# Side-chain substitutions in a minibinder against NAD kinase

A lone tyrosine, set in an alanine-rich helical stretch, marks the site examined here on NAD kinase from Eubacteriales. Around it lie glycine-rich loops, hydrophobic patches and several arginines and lysines. The binder is a helical miniprotein of 82 residues.

Target sequence: MRFGFVINEEKDPGYVFSKRAAEVVCSKGGSVVFDTACRGSVLEGISGVSFGSYSDCDILFSLGGDGTFLRTAHIHHDGKIPLIGVNLGTIGFLTEIHKDNFEDAVDRLLAGKYTLEKRTQLDVTLLSEDGRIKEHGVCLNDAVIARGANLHVVSLDLLIDHDHVERLSGDGVILSTATGCTAYCLAAGGPIVKPDLDIFMVTPICPHTLHKRTYIVSGDSTVEIIIERFSEPPIISLDGRPNIELAYHDRILLKKSEQDVIVAKLGYENFYQTVRQKIRARGSFYEDGEK

Starting binder sequence: SPYGSLFASMGGRFDDEEDLKKFLRKHAPDLSDDEIDELVDNPTPEEFLQLKVRLVQLNAALWKEAKRKGIAPDDFRREYFN

Here is the predicted structure of the unmutated complex.
Amino acid sequence: MRFGFVINEEKDPGYVFSKRAAEVVCSKGGSVVFDTACRGSVLEGISGVSFGSYSDCDILFSLGGDGTFLRTAHIHHDGKIPLIGVNLGTIGFLTEIHKDNFEDAVDRLLAGKYTLEKRTQLDVTLLSEDGRIKEHGVCLNDAVIARGANLHVVSLDLLIDHDHVERLSGDGVILSTATGCTAYCLAAGGPIVKPDLDIFMVTPICPHTLHKRTYIVSGDSTVEIIIERFSEPPIISLDGRPNIELAYHDRILLKKSEQDVIVAKLGYENFYQTVRQKIRARGSFYEDGEK
Amino acid sequence: SPYGSLFASMGGRFDDEEDLKKFLRKHAPDLSDDEIDELVDNPTPEEFLQLKVRLVQLNAALWKEAKRKGIAPDDFRREYFN
């Protein structure tokens, strides 16, 4: 079994963990691939380590946190190789292995004792008024449409399955996958969602309307946003990647991507337990004897 | 902070709260270190939402600057978030 290691070097200074992790894999009969940028480091000379493309790997490890996992999915994922996140700090929503249980995780992976979970991605097409494609991208978490730097609101039309639903006026809108429920969408008042559900969410950002509501739609639906009114050009950001400026009557078409992200699951994490620990009001509600 | 890990997913820019604090110290000069720590560790729900909006706007402004300097998209994180 051939493992790719995608490292956040700032969270693993001197490659201390990455070197130990590669030695663990190789001692168990696996092999490890690092990016070519890792040549000339302390990772050289480990038997079973190579430097190059991840295209031949059976599993990709992200070594860092949720941000490193998201980058791994965007840059290195081919729609086929399963990803699994190792957290080098505090456990996140996208990572489930801590460095302390990494050896057991490798044992399970080598034994075939894991399952695959598909994560729906959002396909985003930016169209000019005349229908010319200006940009295209894919999101694991979200596409965010936000007002520019000034304090003036943006006016947007929302269509779901070609029906005009409402005009949104405010700071913008978040178009999220189920996986993205714990990202920006959560802060904007979105629901907690099981990450492997095939749905999309439309969540207004600071709306000036009397009703603030999240729309939950099937992954088979299409969502369209039409840019109607602004004083400074709004922007669209795809999973937080560099922003794209929007013009009057630009249209943003959102649908299910043809490629899922595939996540390897070892059963260490329960999503709802993680949610409870990170964002619940009171894990210690009864610690003073009200139990 | 119950919201701390929610910042980690912003475009793969942040793995944890310390990454966000470093970014704000570098790019939000109107906030003191103590104000940044309190905002990241203990935001009200309204403060958290406004911080997310501000982060999107800061990212847009920094990207405009990076384009003027000829910085490639793949290098943007390294130049502006570290």

All structures and binding effects here are computed, and none is measured. Each mutant is built on the template, meaning the best design so far, and compared with it. The first template is the starting binder, which has no reliable modelled position on the target.

## 1. G12Y

The G12Y mutant shows essentially unchanged predicted binding. The substitution puts a large aromatic ring on a flexible loop position of the binder. Neither version settles convincingly on the target, so there are no contacts to interpret. The starting binder remains the template.

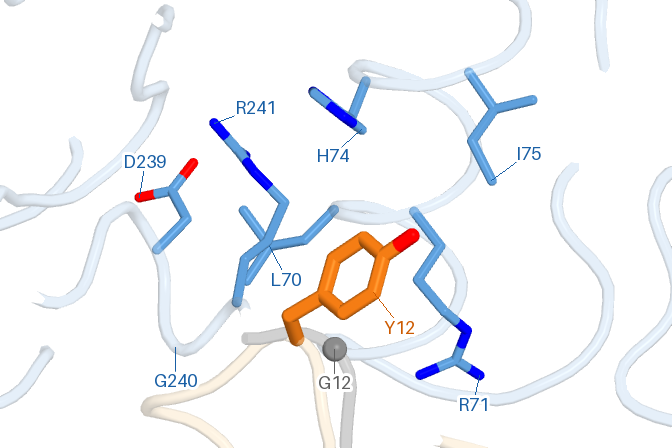
G12Y, with the old residue in gray, the new one in orange and target residues, including L70, R71, H74 and R241, in blue. Throughout, dashed lines are the polar contacts of just the one model drawn; the text follows the consensus of the predictions, so the two can differ.

## 2. V53L

Introduce V53L and what you get is a large improvement in predicted binding. With valine at this position in binder helix 3, the complex is undefined. With leucine it takes shape, and L53 rests against target D171 and makes a backbone hydrogen bond to Y184, the site's tyrosine.

Leucine reaches farther than valine and, lacking a branch at the beta carbon, is more comfortable in a helix. Either property could help seat helix 3. V53L is carried forward.

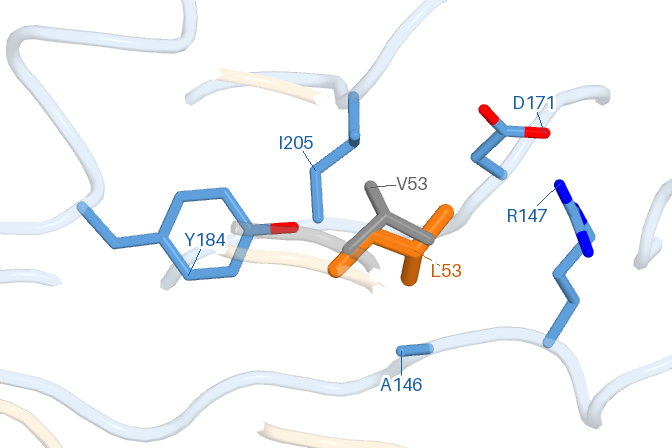
V53L beside target A146, R147, D171, Y184 and I205.

## 3. L49F

Here's the takeaway for L49F: predicted binding deteriorates sharply. In the template, binder L49 lies one helical turn from L53 and fits against target A187, A188 and C206. With phenylalanine, the binder can no longer be placed with confidence. These small target residues probably form a shallow surface that accepts leucine but leaves too little room for a rigid ring. The template keeps L49.

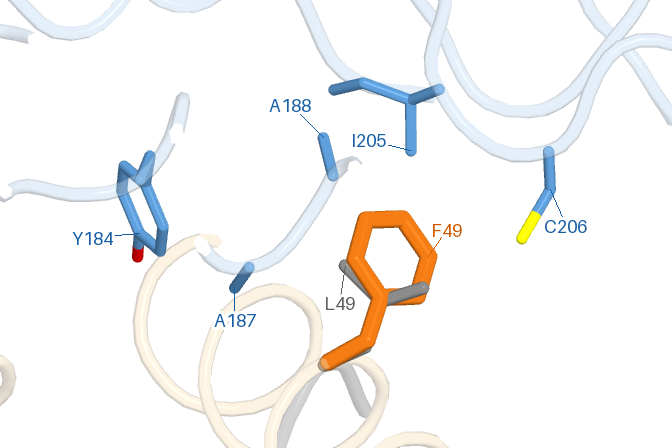
L49F with target Y184, A187, A188, I205 and C206.

## 4. F14R

When F14R is introduced, the complex with the target is predicted to be far weaker. Binder F14 sits in a loop and shares a main-chain hydrogen bond with target G67, whereas the mutant has no dependable docking geometry.

Arginine could make the same backbone bond, so that contact does not explain the result. The phenyl ring may support the loop's shape in a way that a flexible, charged side chain cannot. F14 stays.

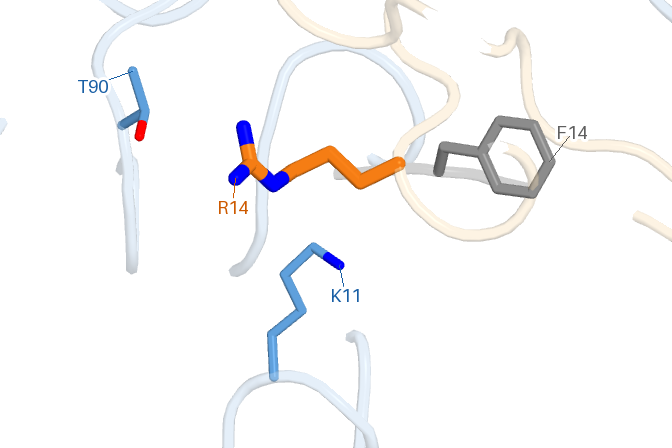
F14R near target K11 and T90.

## 5. Q57G

The Q57G mutant shows poorer binding in the model. From binder helix 3, Q57 hydrogen-bonds to the backbone of target R147 and G148 and leans on G148. Glycine holds no lasting contact there. Elsewhere, binder D15 loses its packing against target T68, and binder L49 comes away from target A187 and A188.

Removing the amide probably releases an anchor, and glycine may also loosen the helix. The substitution is dropped.

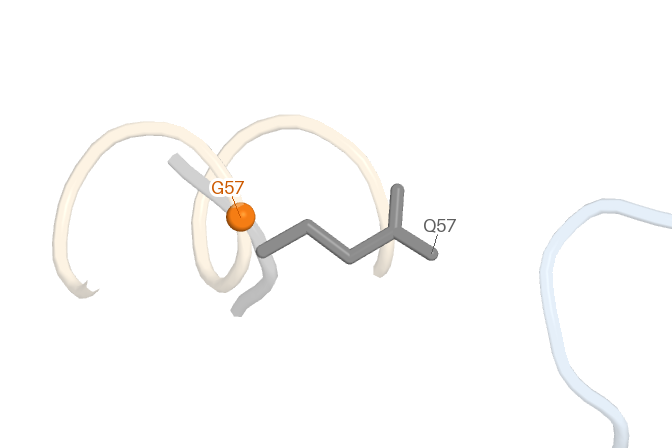
Q57G, with the old binder overlaid on the new pose and no target residue near enough to draw.

## 6. Q57R

Introduce Q57R and the prediction is a decline in binding. The glutamine's hydrogen bonds to the target backbone give way to a positive charge close to target R147. Binder L53 gains contact with target I205, but binder L49 loses target C206.

Repulsion likely adds to the cost. Since glycine and arginine both fall short, the simplest inference is that this target loop favors a neutral amide that can reach its backbone. Q57 is retained.

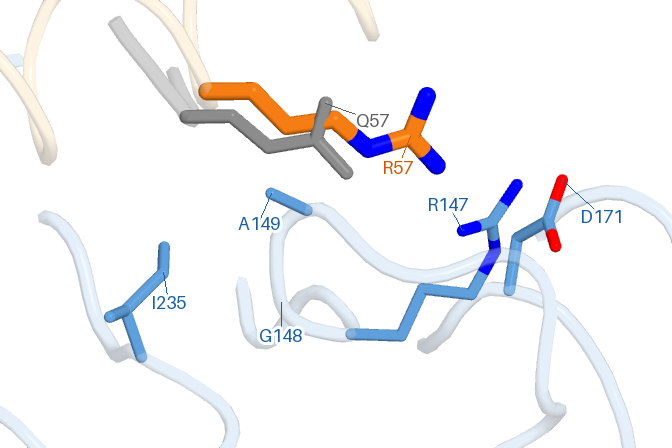
Q57R among target R147, G148, A149, D171 and I235.

## 7. T44V

The takeaway for T44V is that computed binding deteriorates severely. Binder T44, a loop residue, has no persistent contact with the target, yet the valine mutant loses any well-defined placement.

The interface contacts offer no explanation. Valine has nearly the shape of threonine but lacks its hydroxyl, and a threonine just ahead of a helix often caps it, so T44 may stabilize the start of helix 3. The template is unchanged.

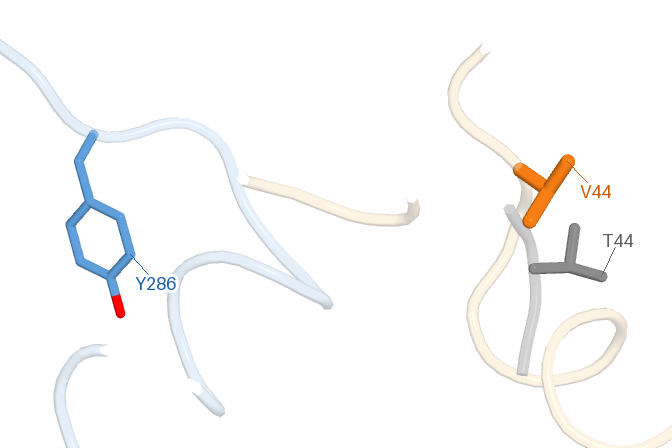
T44V with target Y286.

## 8. P2A

When P2A is introduced, the modelled complex is about as tight as before. Binder P2, in the N-terminal loop, lies against target R282. Alanine keeps that contact and also touches target K278, with no clear benefit. A small side chain seems sufficient here in this template, and P2A is not adopted.

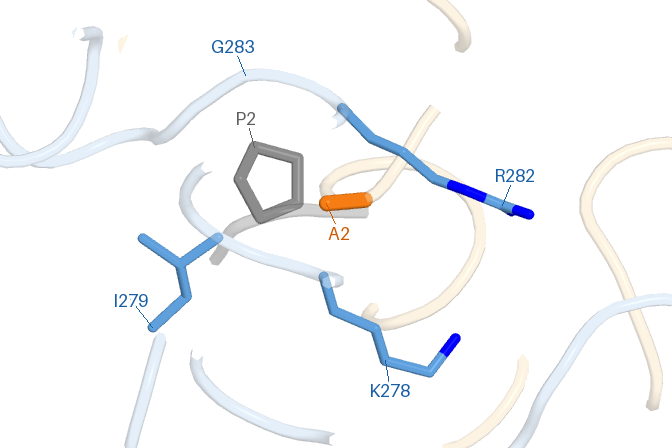
P2A next to target K278, I279, R282 and G283.

## 9. G11Y/W63V

The G11Y/W63V mutant shows poorer predicted binding. Binder G11 pairs its loop backbone with that of target D239 and G240, while Y11 finds no stable partner. In helix 3, V63 still meets target P242, as W63 does. The binder shifts, bringing its M10 against target L186, taking its P2 off target R282 and moving its R77 away from the like charge of target R71.

Glycine may permit a close backbone approach that tyrosine obstructs, but the smaller side chain at position 63 could also contribute. Neither substitution is tested alone, and neither is kept.

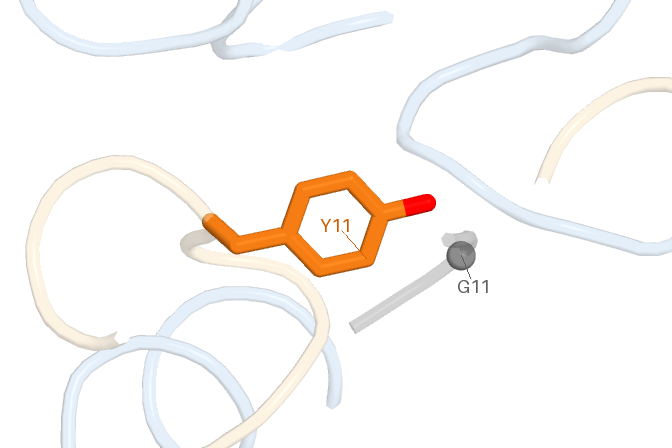
G11Y, with the old binder superimposed on the new pose and no target residue within drawing range.

## 10. E17D

Introduce E17D and what you get is an improvement in computed binding. E17, in binder helix 1, forms a salt bridge with target R282, whereas the shorter aspartate makes no sustained target contact. Binder P2 also leaves R282, and binder G11 loses its backbone bond with target D239.

These changes are all losses and do not account for the gain. Aspartate may suit the beginning of the helix better, though that is conjecture. E17D joins V53L in the template.

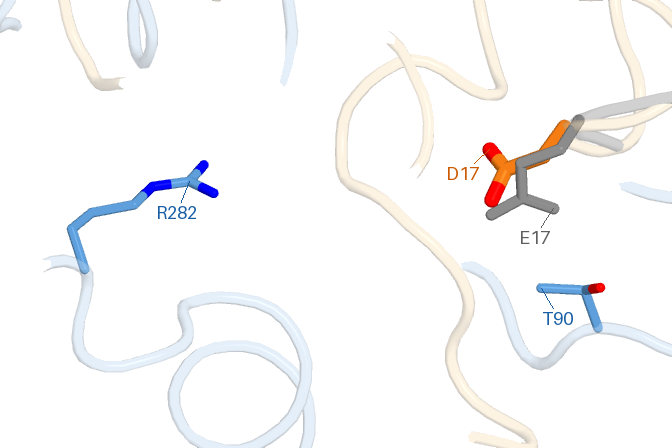
E17D with target T90 and R282.

## 11. S9N/G12M

Here's the takeaway for S9N/G12M: predicted binding improves. Both positions lie in the binder's N-terminal loop. S9 only grazes target D66 and L70. N9 makes a backbone hydrogen bond to D66, hydrogen-bonds to target N141 and T182, and nestles against target F93, L94 and A183.

Binder G12 offers just a backbone hydrogen bond to target R71. M12 spreads across target L70, R71, H74 and R241 and bonds main chain to main chain with target D239. Nearby, binder S5 gains a backbone bond to target K278, binder A8 replaces L6 on target F93, and binder F48 meets target L186.

The amide appears to satisfy polar groups in a partly hydrophobic recess, while flexible methionine can follow the aliphatic stems of the arginines. Their contributions cannot be separated, and the earlier G12Y, made before the binder had a defined position, gives no fair comparison. Both substitutions enter the template.

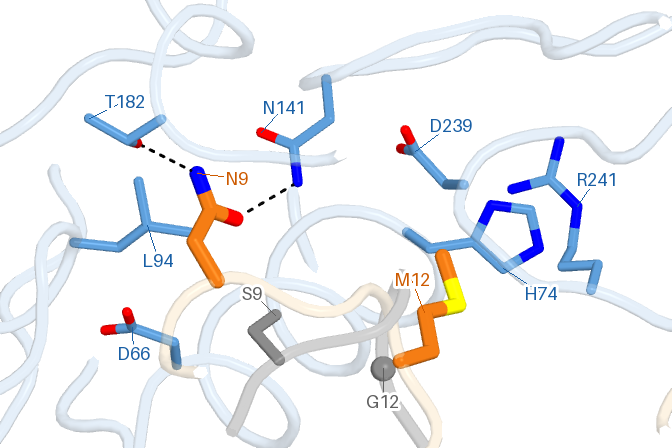
S9N/G12M with target D66, H74, L94, N141, T182, D239 and R241.

## 12. N9M/L49I

When N9M/L49I is introduced, the complex is expected to be weaker. Binder M9 merely rests on target D66, giving up the asparagine's hydrogen bonds and its packing with target F93, L94 and A183. Binder I49 holds target A187 and A188 but misses C206. The binder's S5, L6 and A8 also lose their respective contacts with target K278, I279 and F93.

Methionine cannot reproduce the amide's hydrogen bonding, which plausibly loosens the loop, although beta-branched isoleucine in helix 3 may share the blame. The template keeps N9 and L49.

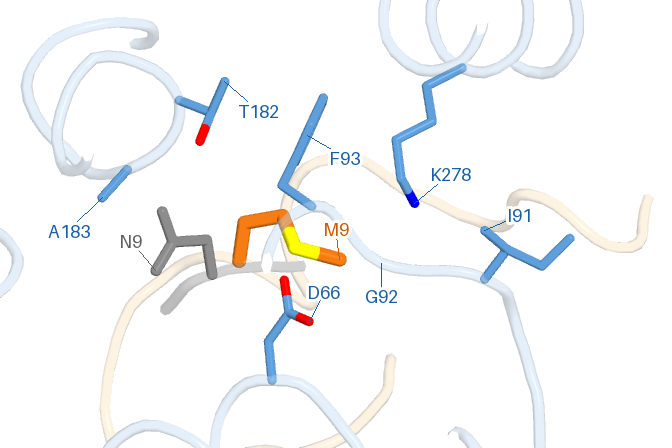
N9M amid target D66, I91, F93, T182, A183 and K278.

## 13. P2I

The P2I mutant shows poorer computed binding. In the current template, binder P2 makes a backbone-to-backbone hydrogen bond with target I91. Isoleucine has no consistent contact, and the neighboring binder Y3 lifts off target I91, T274 and Q277.

Alanine is tolerated here in an earlier template, so the bulk of isoleucine is a likelier cause than the missing proline ring. P2 stays.

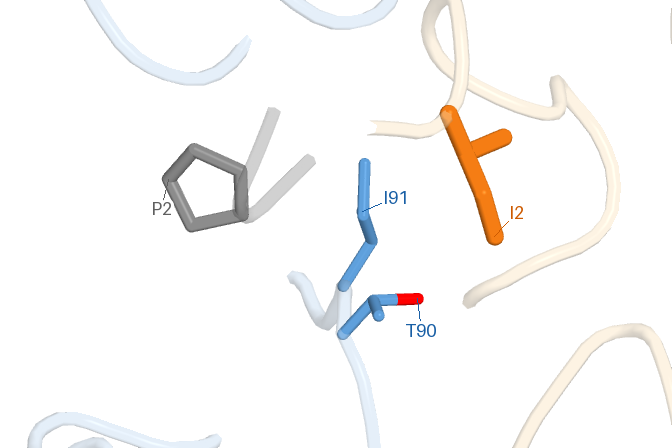
P2I near target T90 and I91, with the old binder overlaid on the new pose.

## 14. R13Y

Introduce R13Y and the model returns an improvement in binding. The binder's loop residue R13 hydrogen-bonds to the backbone of target G240 and lies along target R241. Y13 gives up that bond but covers both R241 and P242. Binder N59 trades a hydrogen bond to target N243 for one to the G240 backbone, and binder L6 gains contact with target R282.

Aromatic rings pack well against proline and arginine, and removing a positive charge beside R241 may help too. R13Y is carried forward.

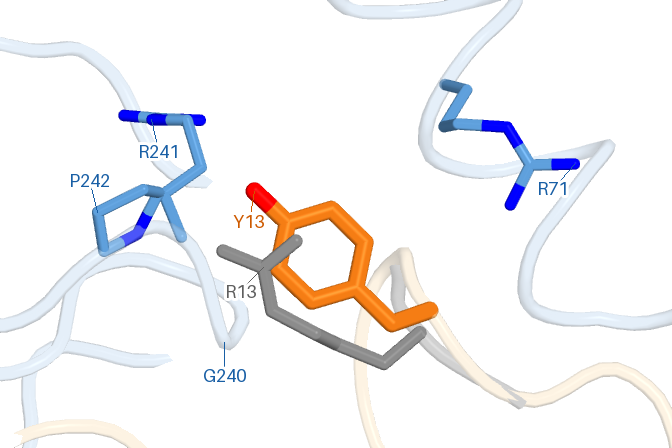
R13Y beside target R71, G240, R241 and P242.

## 15. N42E

The takeaway for N42E is that predicted binding holds steady. Asparagine and glutamate at this binder loop position both just brush target R282. No salt bridge appears, suggesting that an opposite charge at the edge of the interface is not enough by itself. The template keeps N42.

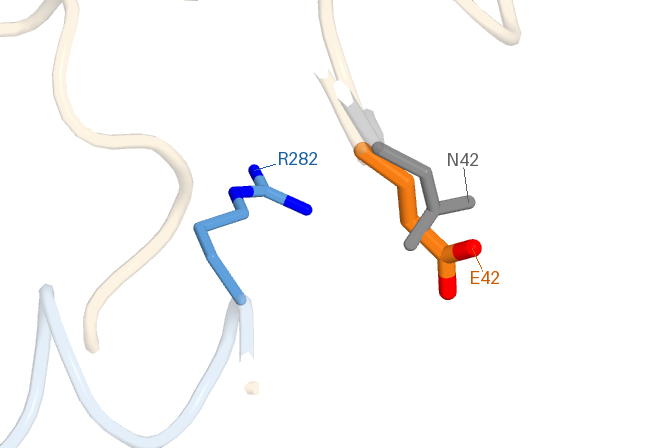
N42E with target R282.

## The final design and what the target favors

The best design overall is S9N/G12M/R13Y/E17D/V53L. It has a confidently modelled interface and is predicted to bind far better than the starting binder.

Final binder sequence: SPYGSLFANMGMYFDDDEDLKKFLRKHAPDLSDDEIDELVDNPTPEEFLQLKLRLVQLNAALWKEAKRKGIAPDDFRREYFN

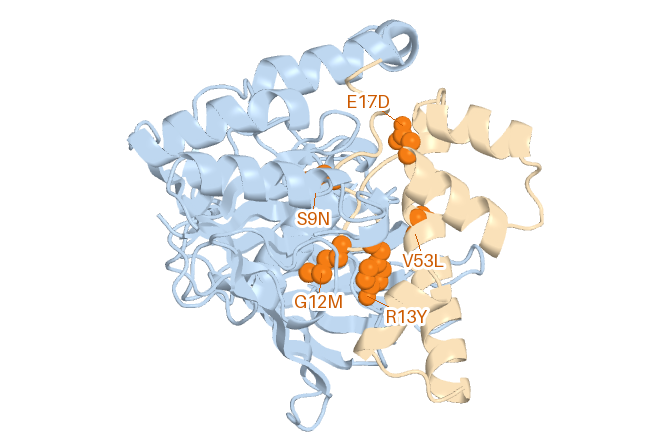
The final complex, with the target in pale blue, the binder in pale orange and the side chains that differ from the start as orange spheres.

The predictions favor an interface carried mainly by binder helix 3 and the N-terminal loop. On the helix, they favor leucine at 53 beside target D171 and Y184, leucine at 49 on the small side chains of target A187, A188 and C206, and glutamine at 57 to bond with the backbone of target R147 and G148.

In the binder's loop, they favor a compact residue at 2, asparagine at 9 together with methionine at 12, tyrosine at 13 against target R241 and P242, and probably glycine at 11. Binder F14, D17 and T44 are also preferred over the alternatives tried, possibly because they shape the binder itself.

The predictions argue against arginine at binder positions 13, 14 and 57, a phenyl ring at 49, isoleucine at 2 and loss of the hydroxyl at 44. Acidic residues near target R282 bring no evident advantage, and the modelled gains more often accompany well-fitted packing and neutral hydrogen-bonding groups.